Target, Toll-like receptor 2 from Melipona bicolor (possibly a single domain): MRIDARTFRVVFFLRTLDLRNNTIDRIESNAFLPLYNLHKLEPSEKRLHKLGAQQFNGLFVLNRLTLSRNAIANLDPLAFRDCSNLKELHLSGNELTTVPDAPRDLALLKTLNHGENRSSL

Starting binder, a 121-residue nanobody (VHH): EVQLVESGGGTVQPGGSLRLSCEVSGTGVKIYVSGWDRQAPGKQRELVATITKRGYTGYADSVKGRFAISRDKDKNTVYLEMNNLKPEDTAVYYCDVLWKDLRTGEPRHSWGQGTQVTVSS

Modelled complex:
Amino acid sequence: MRIDARTFRVVFFLRTLDLRNNTIDRIESNAFLPLYNLHKLEPSEKRLHKLGAQQFNGLFVLNRLTLSRNAIANLDPLAFRDCSNLKELHLSGNELTTVPDAPRDLALLKTLNHGENRSSL
Amino acid sequence: EVQLVESGGGTVQPGGSLRLSCEVSGTGVKIYVSGWDRQAPGKQRELVATITKRGYTGYADSVKGRFAISRDKDKNTVYLEMNNLKPEDTAVYYCDVLWKDLRTGEPRHSWGQGTQVTVSS
Repeated sequence: MRIDARTFRVVFFLRTLDLRNNTIDRIESNAFLPLYNLHKLEPSEKRLHKLGAQQFNGLFVLNRLTLSRNAIANLDPLAFRDCSNLKELHLSGNELTTVPDAPRDLALLKTLNHGENRSSL
Repeated sequence: EVQLVESGGGTVQPGGSLRLSCEVSGTGVKIYVSGWDRQAPGKQRELVATITKRGYTGYADSVKGRFAISRDKDKNTVYLEMNNLKPEDTAVYYCDVLWKDLRTGEPRHSWGQGTQVTVSS
């Protein structure tokens, strides 16, 4: 199952979206763009392998993003460029081999969880 | 502390065109997303078009290819060009902005009073 921008058009005022315990295996570019009021997002996917630069576009007021327990091995450096208000980013339980650079410019970030990955530190 | 001044609504025949404008004014404001939503009688309010501060646009399927959203950042004005109008486009159209109050740091959401668009004959 995949999600795109058409999925959320009538609920654009939504502040919290929890996608855990479903069969989502792909997030299209700009899929959450209609949800620009979103503060918390939980895309709990066992099958997400990479995050490009466009999946989280438009989430300017997002405070918490939880991507734990996916299969993410590739994280585009620009993946969070719109998420300038992000305070919590959870990446634990993925396939990352290095500490990701993408969240480095998030000035408000208080929590970055990246444990249980493939880091060779 | 934003003010939204909408204009351009009215009545047209099928196939006609209208241009909606929304001038956004206020001090100490950072605009993240501007857009238009509409509500027809007996229907849910729906997101029609959005444009982010970085220029990404999104459209409802029902208006794609017929409507175009744009922004003049010098005038801080957002436009909706509506072409090939159909009776199902009849609705109250609302200007919609997500912005940050730079004095408090809090994100805010503001709507205009709405402008009627009627497609009939």

The site lay on target loops and combined a largely hydrophobic patch (Phe12, Pro34, Tyr36, Phe60, Val61) with polar and charged residues (Arg6, Arg9, Asn37, Asn57, Arg81, Asp82, Asn85). The nanobody met it with all three complementarity-determining regions (CDRs) and part of its framework. Numbering is sequential along each chain and follows no antibody scheme. All structures and binding outcomes were computed, not measured. Each trial changed the best design so far and was compared with it.

Trial 1 made the change Y32F in CDR1, where the binder's Tyr32 packed on target Phe60 and Val61 and hydrogen-bonded to target Asn85. The takeaway was that predicted binding deteriorated. No reliable pose emerged. Phenylalanine lacks only the hydroxyl, so that group probably helped to position the ring.

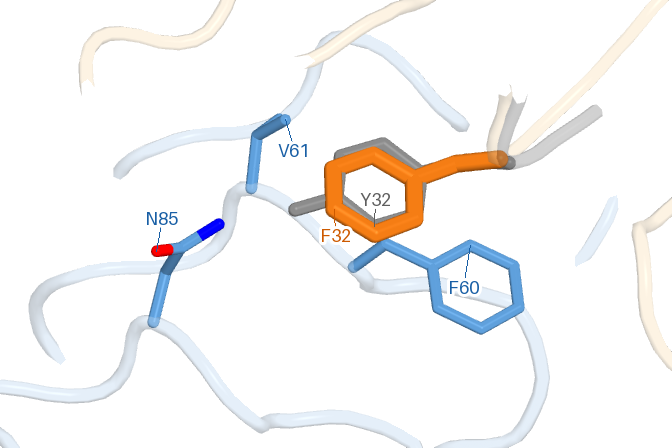
Y32F with target Phe60, Val61 and Asn85; in all close-ups the old side chain is gray, the new one orange and the target's residues blue. Throughout, dashed lines are the polar contacts of just the one model drawn; the description keeps to bonds found in a majority of the models.

Trial 2 placed Y32S at the same tyrosine, beside target Phe60, Val61 and Asn85. When introduced into this binder, it severely impaired predicted binding, and the complex could not be modelled with confidence. Serine keeps a hydroxyl but is probably too short to reach the asparagine or cover the hydrophobic pair.

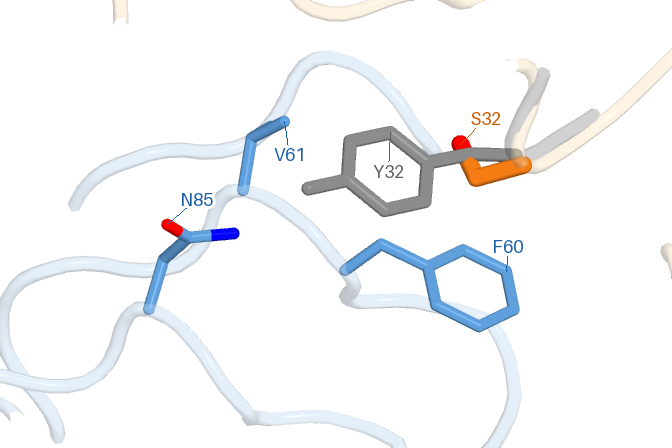
Y32S, overlaid on the earlier pose, with target Phe60, Val61 and Asn85.

Trial 3 tested G58R in CDR2, where Gly58 only grazed target Leu33. Computationally, the variant bound far less favorably than the best design so far. Its placement was uncertain, but a new positive charge may have been unwelcome near the target's Arg6 and Arg9.

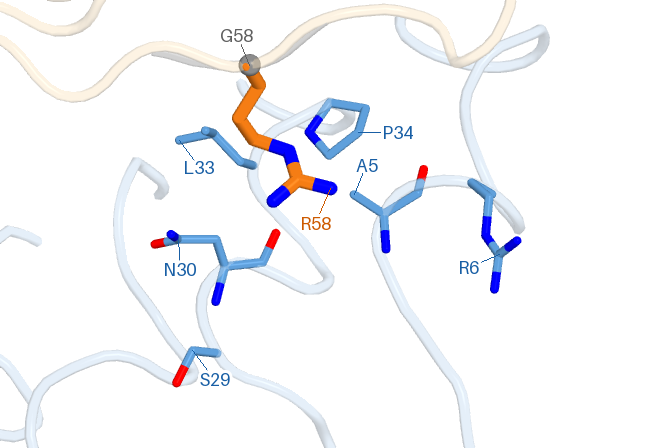
G58R, overlaid on the earlier pose, with target Ala5, Arg6, Asn30, Leu33 and Pro34.

Trial 4 introduced Y59V at the next CDR2 position, whose tyrosine had marginal contact with target Arg9. The predicted verdict was roughly neutral for binding. Val59 made no persistent contact with the target, suggesting that this side chain contributed little. The change was not kept.

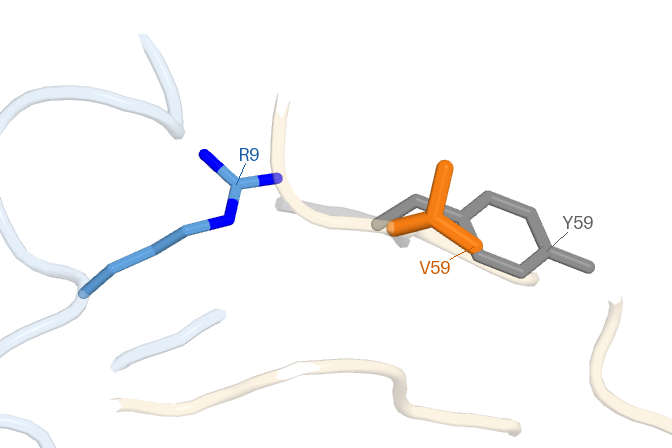
Y59V with target Arg9.

Trial 5 made H109M in CDR3, where His109 packed on target Tyr36 and Asn37 and hydrogen-bonded to the latter. Predicted binding went down sharply, with no dependable pose. A flexible methionine offers neither a flat ring nor the hydrogen-bonding nitrogens of histidine, and either loss could have mattered.

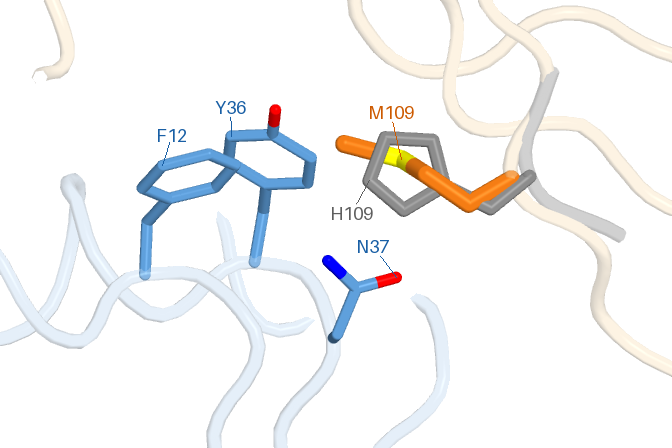
H109M, overlaid on the earlier pose, with target Phe12, Tyr36 and Asn37.

Trial 6 tested L98W in CDR3, where Leu98 lay against target Tyr36 and Val61. The sequence containing it was predicted to bind much more loosely. No convincing complex was obtained; the indole may have been too large for the space between those residues.

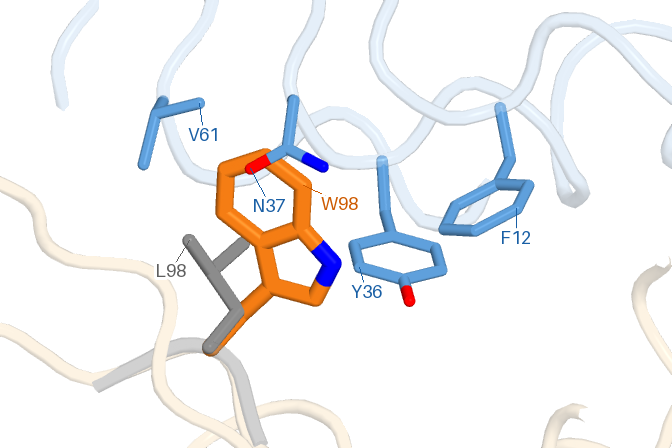
L98W, overlaid on the earlier pose, with target Phe12, Tyr36, Asn37 and Val61.

Trial 7 put a smaller aromatic, L98F, in place of the same leucine against target Tyr36 and Val61. The computed takeaway was a large deterioration in binding, again without a trustworthy pose. Both replacements were hydrophobic, so the position appeared to depend on the size and branched shape of leucine.

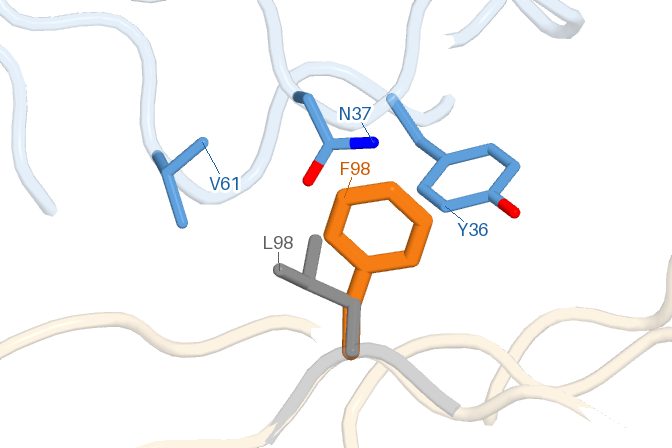
L98F, overlaid on the earlier pose, with target Tyr36, Asn37 and Val61.

Trial 8 combined S34M+D96S. Ser34 in CDR1 had no regular target contact, while Asp96 in CDR3 hydrogen-bonded to target Tyr36. Together the changes improved predicted binding, and both were carried forward. Met34 also stayed clear of the target, and Ser96 only brushed Tyr36. Binder Tyr56 gained packing on target Leu33, while binder Leu47 lost contact with target Pro34 and Tyr36, and binder His109 stopped packing on target Asn37. These contacts did not explain the gain. Removing a charge beside a hydrophobic patch or improving the nanobody's internal packing might have helped, but neither change was tested alone.

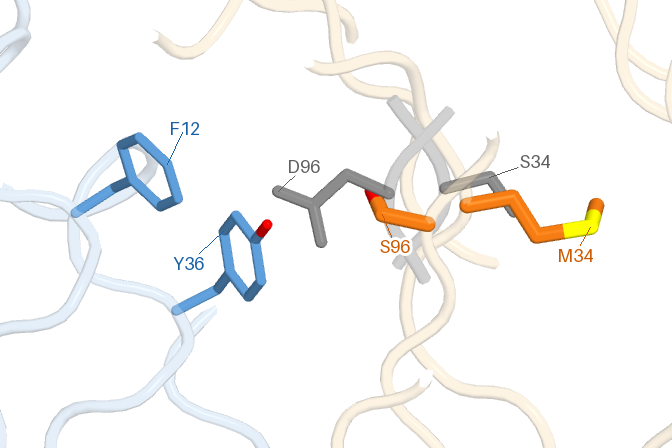
S34M+D96S with target Phe12 and Tyr36.

Trial 9 paired Y32F+T50V. Tyr32 still contacted target Phe60, Val61 and Asn85, and Thr50 in CDR2 packed on target Tyr36. Computationally, the pair compared unfavorably with the best design so far. Phe32 and Val50 preserved the packing, but the hydrogen bond to Asn85 disappeared. Elsewhere, binder Asp61 gained a salt bridge to target Arg6, binder His109 regained packing on target Asn37, and binder Tyr56 left target Leu33. The missing hydroxyl at position 32 was a plausible cause, as in trial 1, although T50V may have contributed.

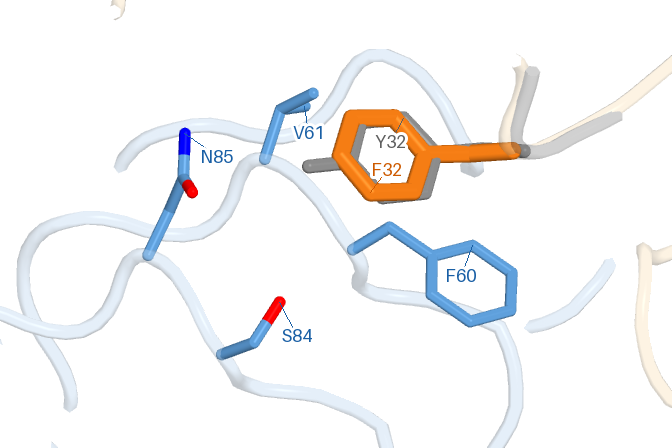
The Y32F change with target Phe60, Val61, Ser84 and Asn85.

Trial 10 made Y56L in CDR2, where Tyr56 packed on target Asn30, Leu33 and Asn57 and hydrogen-bonded to target Arg81. The predicted verdict was stabilizing for binding, and the change was kept. Leu56 retained only the Asn57 contact. However, binder Leu47 returned to target Pro34, and binder Ser96 and His109 each formed a hydrogen bond to target Tyr36. The smaller side chain may have let the nanobody settle better around that tyrosine.

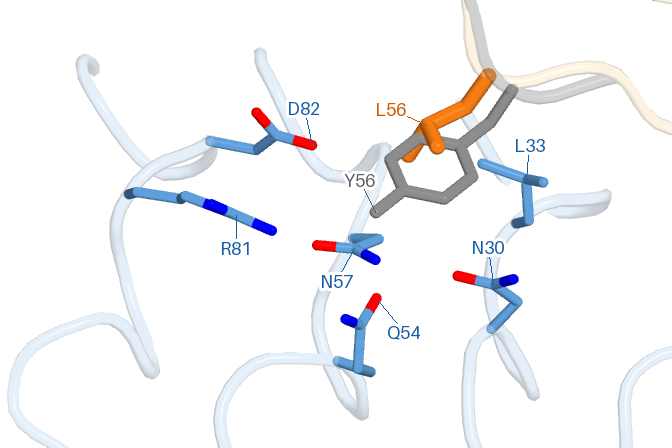
Y56L with target Asn30, Leu33, Asn57, Arg81 and Asp82.

Trial 11 tested R54A in CDR2. Arg54 formed a salt bridge with target Asp82 and a hydrogen bond with target Asn57, and packed against the like-charged target Arg81. Binding fell steeply in the prediction, and no reliable pose remained. The polar interactions that alanine removed apparently outweighed any repulsion between the arginines.

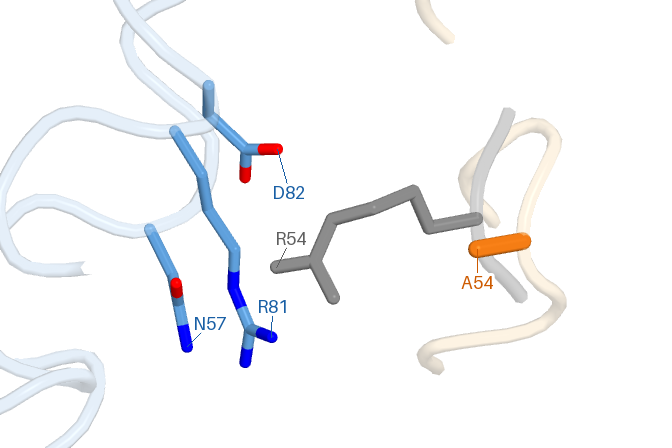
R54A, overlaid on the earlier pose, with target Asn57, Arg81 and Asp82.

Trial 12 introduced R54Y at the same arginine, facing target Asn57, Arg81 and Asp82. This sequence was predicted to bind far more loosely and could not be placed with confidence. Bulk and a hydroxyl seemed a poor substitute for a positive charge opposite the aspartate.

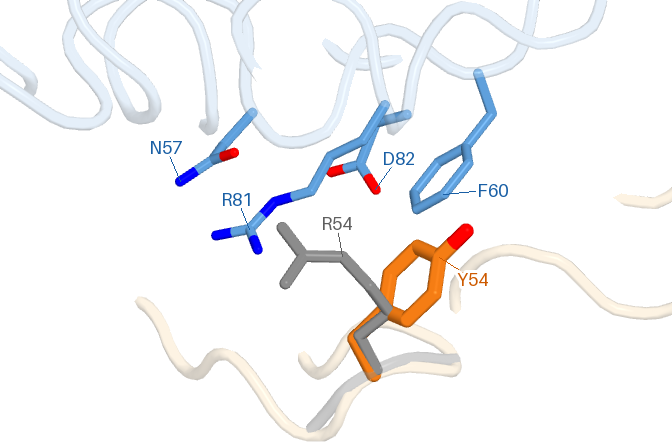
R54Y, overlaid on the earlier pose, with target Asn57, Phe60, Arg81 and Asp82.

Trial 13 tried R54S, a small polar replacement for the arginine that linked target Asn57 and Asp82. The takeaway was a large decline in predicted binding, with the pose left uncertain. Serine can form hydrogen bonds, but it presumably lacked the reach and charge needed here.

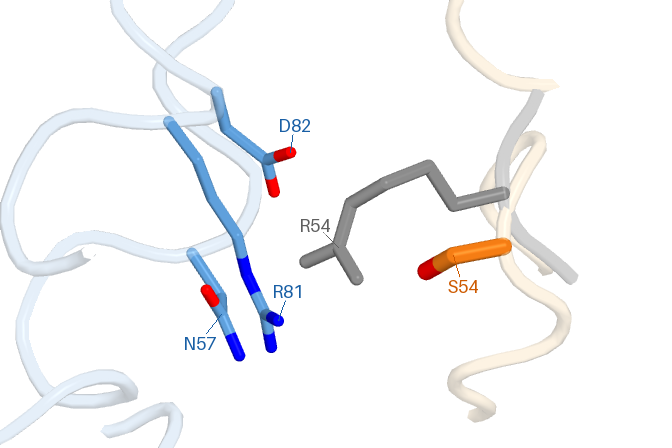
R54S with target Asn57, Arg81 and Asp82.

Trial 14 combined Y32T+R54G, replacing the tyrosine on target Phe60, Val61 and Asn85 and the arginine on target Asn57, Arg81 and Asp82. In this binder, the pair greatly impaired predicted binding and yielded no credible complex. Shortening either side chain had already been costly, so both changes may have contributed.

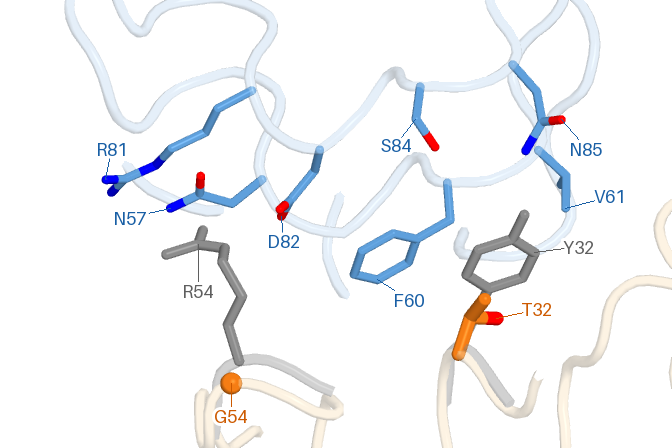
Y32T+R54G, overlaid on the earlier pose, with target Asn57, Phe60, Val61, Arg81, Asp82 and Asn85.

Trial 15 made K53I+R54Y in CDR2, where Lys53 packed on target Phe60 and Arg54 held its salt bridge to target Asp82. Computationally, the variant bound much less favorably than the best design so far, with no well-defined pose. R54Y alone had done likewise, so the trial showed only that isoleucine at position 53 did not rescue it.

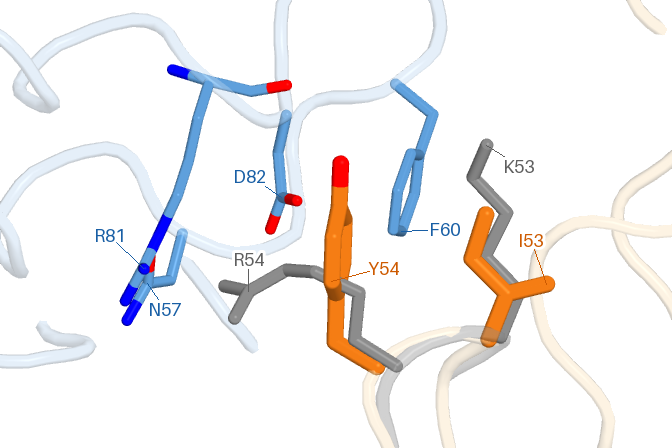
K53I+R54Y, overlaid on the earlier pose, with target Asn57, Phe60, Arg81 and Asp82.

Trial 16 tested Y32H, giving a smaller polar ring to the position that touched target Phe60, Val61 and Asn85. The computed verdict was destabilizing for binding. His32 kept only the Phe60 contact, and binder His109 lost its hydrogen bond to target Tyr36. Of the residues tried, only tyrosine appeared able to cover the hydrophobic pair and also bond to the asparagine.

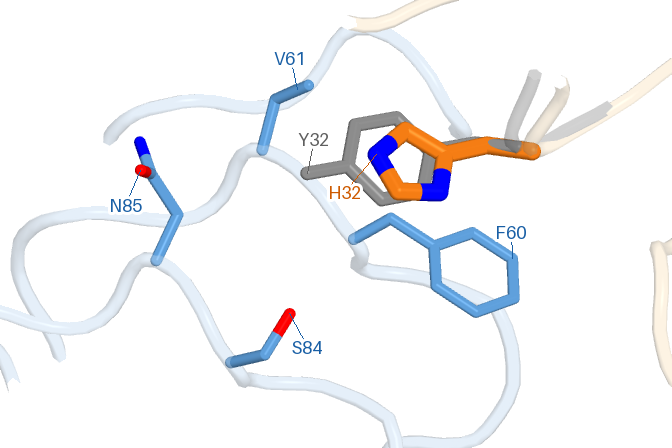
Y32H with target Phe60, Val61, Ser84 and Asn85.

Trial 17 introduced G58W in CDR2, where Gly58 by then had no consistent target contact. Predicted binding went up, and the change was carried forward. Trp58 packed on target Arg9, Leu33 and Pro34 and hydrogen-bonded to the backbone of target Ala5. Binder Leu47 regained target Tyr36, while binder Ser96 lost its hydrogen bond to that residue. The indole probably filled vacant space with a neutral surface suited to both hydrophobic and arginine neighbors. The result with arginine in trial 3 was therefore more likely a matter of chemistry than size, although the background differed.

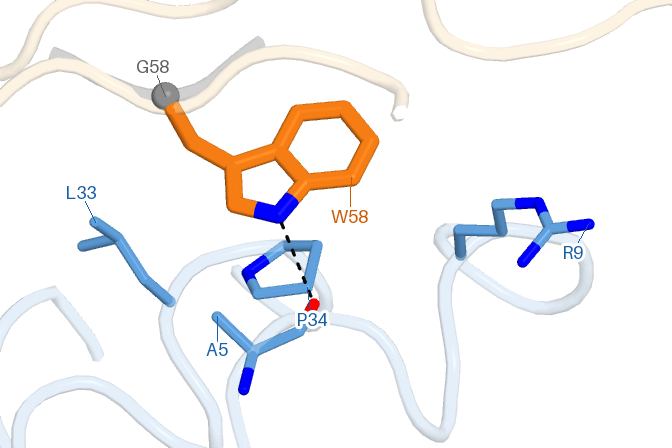
G58W with target Ala5, Arg9, Leu33 and Pro34.

Trial 18 made R54Y in the design containing Trp58, where Arg54 still engaged target Asn57, Arg81 and Asp82. The sequence was predicted to bind more loosely. Tyr54 packed on target Phe60 but lost all three original partners, and binder His109 gained packing on target Asn37. Unlike in trial 12, a pose survived, perhaps because Trp58 gave extra support, yet aromatic packing apparently could not replace the salt bridge and hydrogen bond.

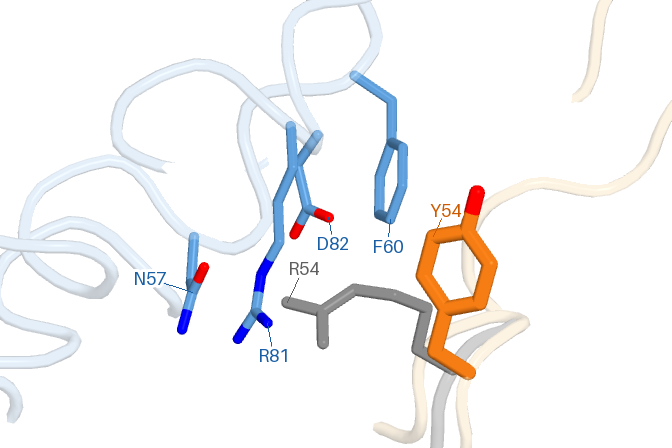
R54Y with target Asn57, Phe60, Arg81 and Asp82.

The best design overall came from trial 17 and carried S34M+Y56L+G58W+D96S. It was predicted to bind far better than the starting nanobody, with a confidently modelled interface.

Final sequence: EVQLVESGGGTVQPGGSLRLSCEVSGTGVKIYVMGWDRQAPGKQRELVATITKRGLTWYADSVKGRFAISRDKDKNTVYLEMNNLKPEDTAVYYCSVLWKDLRTGEPRHSWGQGTQVTVSS

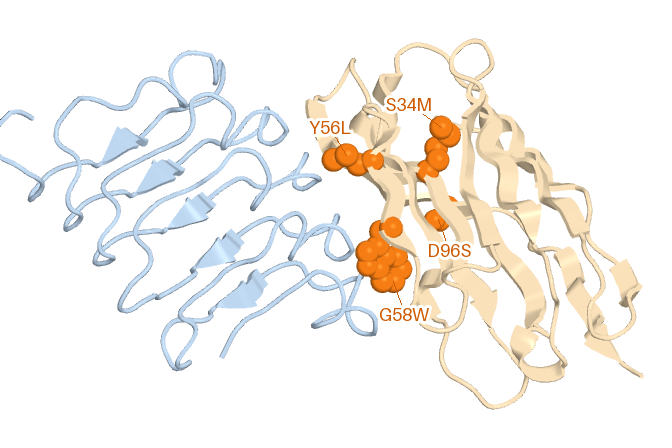
The whole final complex, with the target pale blue, the binder pale orange and the side chains that differ from the start as orange spheres.

Taken together, the predictions favored a binder that covered the target's hydrophobic patch and secured its edges with polar contacts. The preferred binder residues were tyrosine at 32, spanning target Phe60, Val61 and Asn85; arginine at 54, pairing with target Asp82 and Asn57; leucine at 98, fitted against target Tyr36 and Val61; and histidine at 109, hydrogen-bonding to target Tyr36 and Asn37. A large neutral aromatic at 58 extended the interface over target Arg9, Leu33 and Pro34. Leucine was favored over tyrosine at 56, and Met34 and Ser96 were supported only as a pair.

Further modelled support came from binder Val33, Thr50, Thr52, Lys53 and Pro107 on the hydrophobic patch, framework Asp37 and Leu47 on target Phe12, framework Asp61 on target Arg6, and a hydrogen bond from binder Lys100 to target Asn85, though none was tested alone. Position 59 tolerated valine. The predictions argued against shortening Tyr32 or removing its hydroxyl, uncharged residues at 54, aromatics at 98, methionine at 109 and arginine at 58.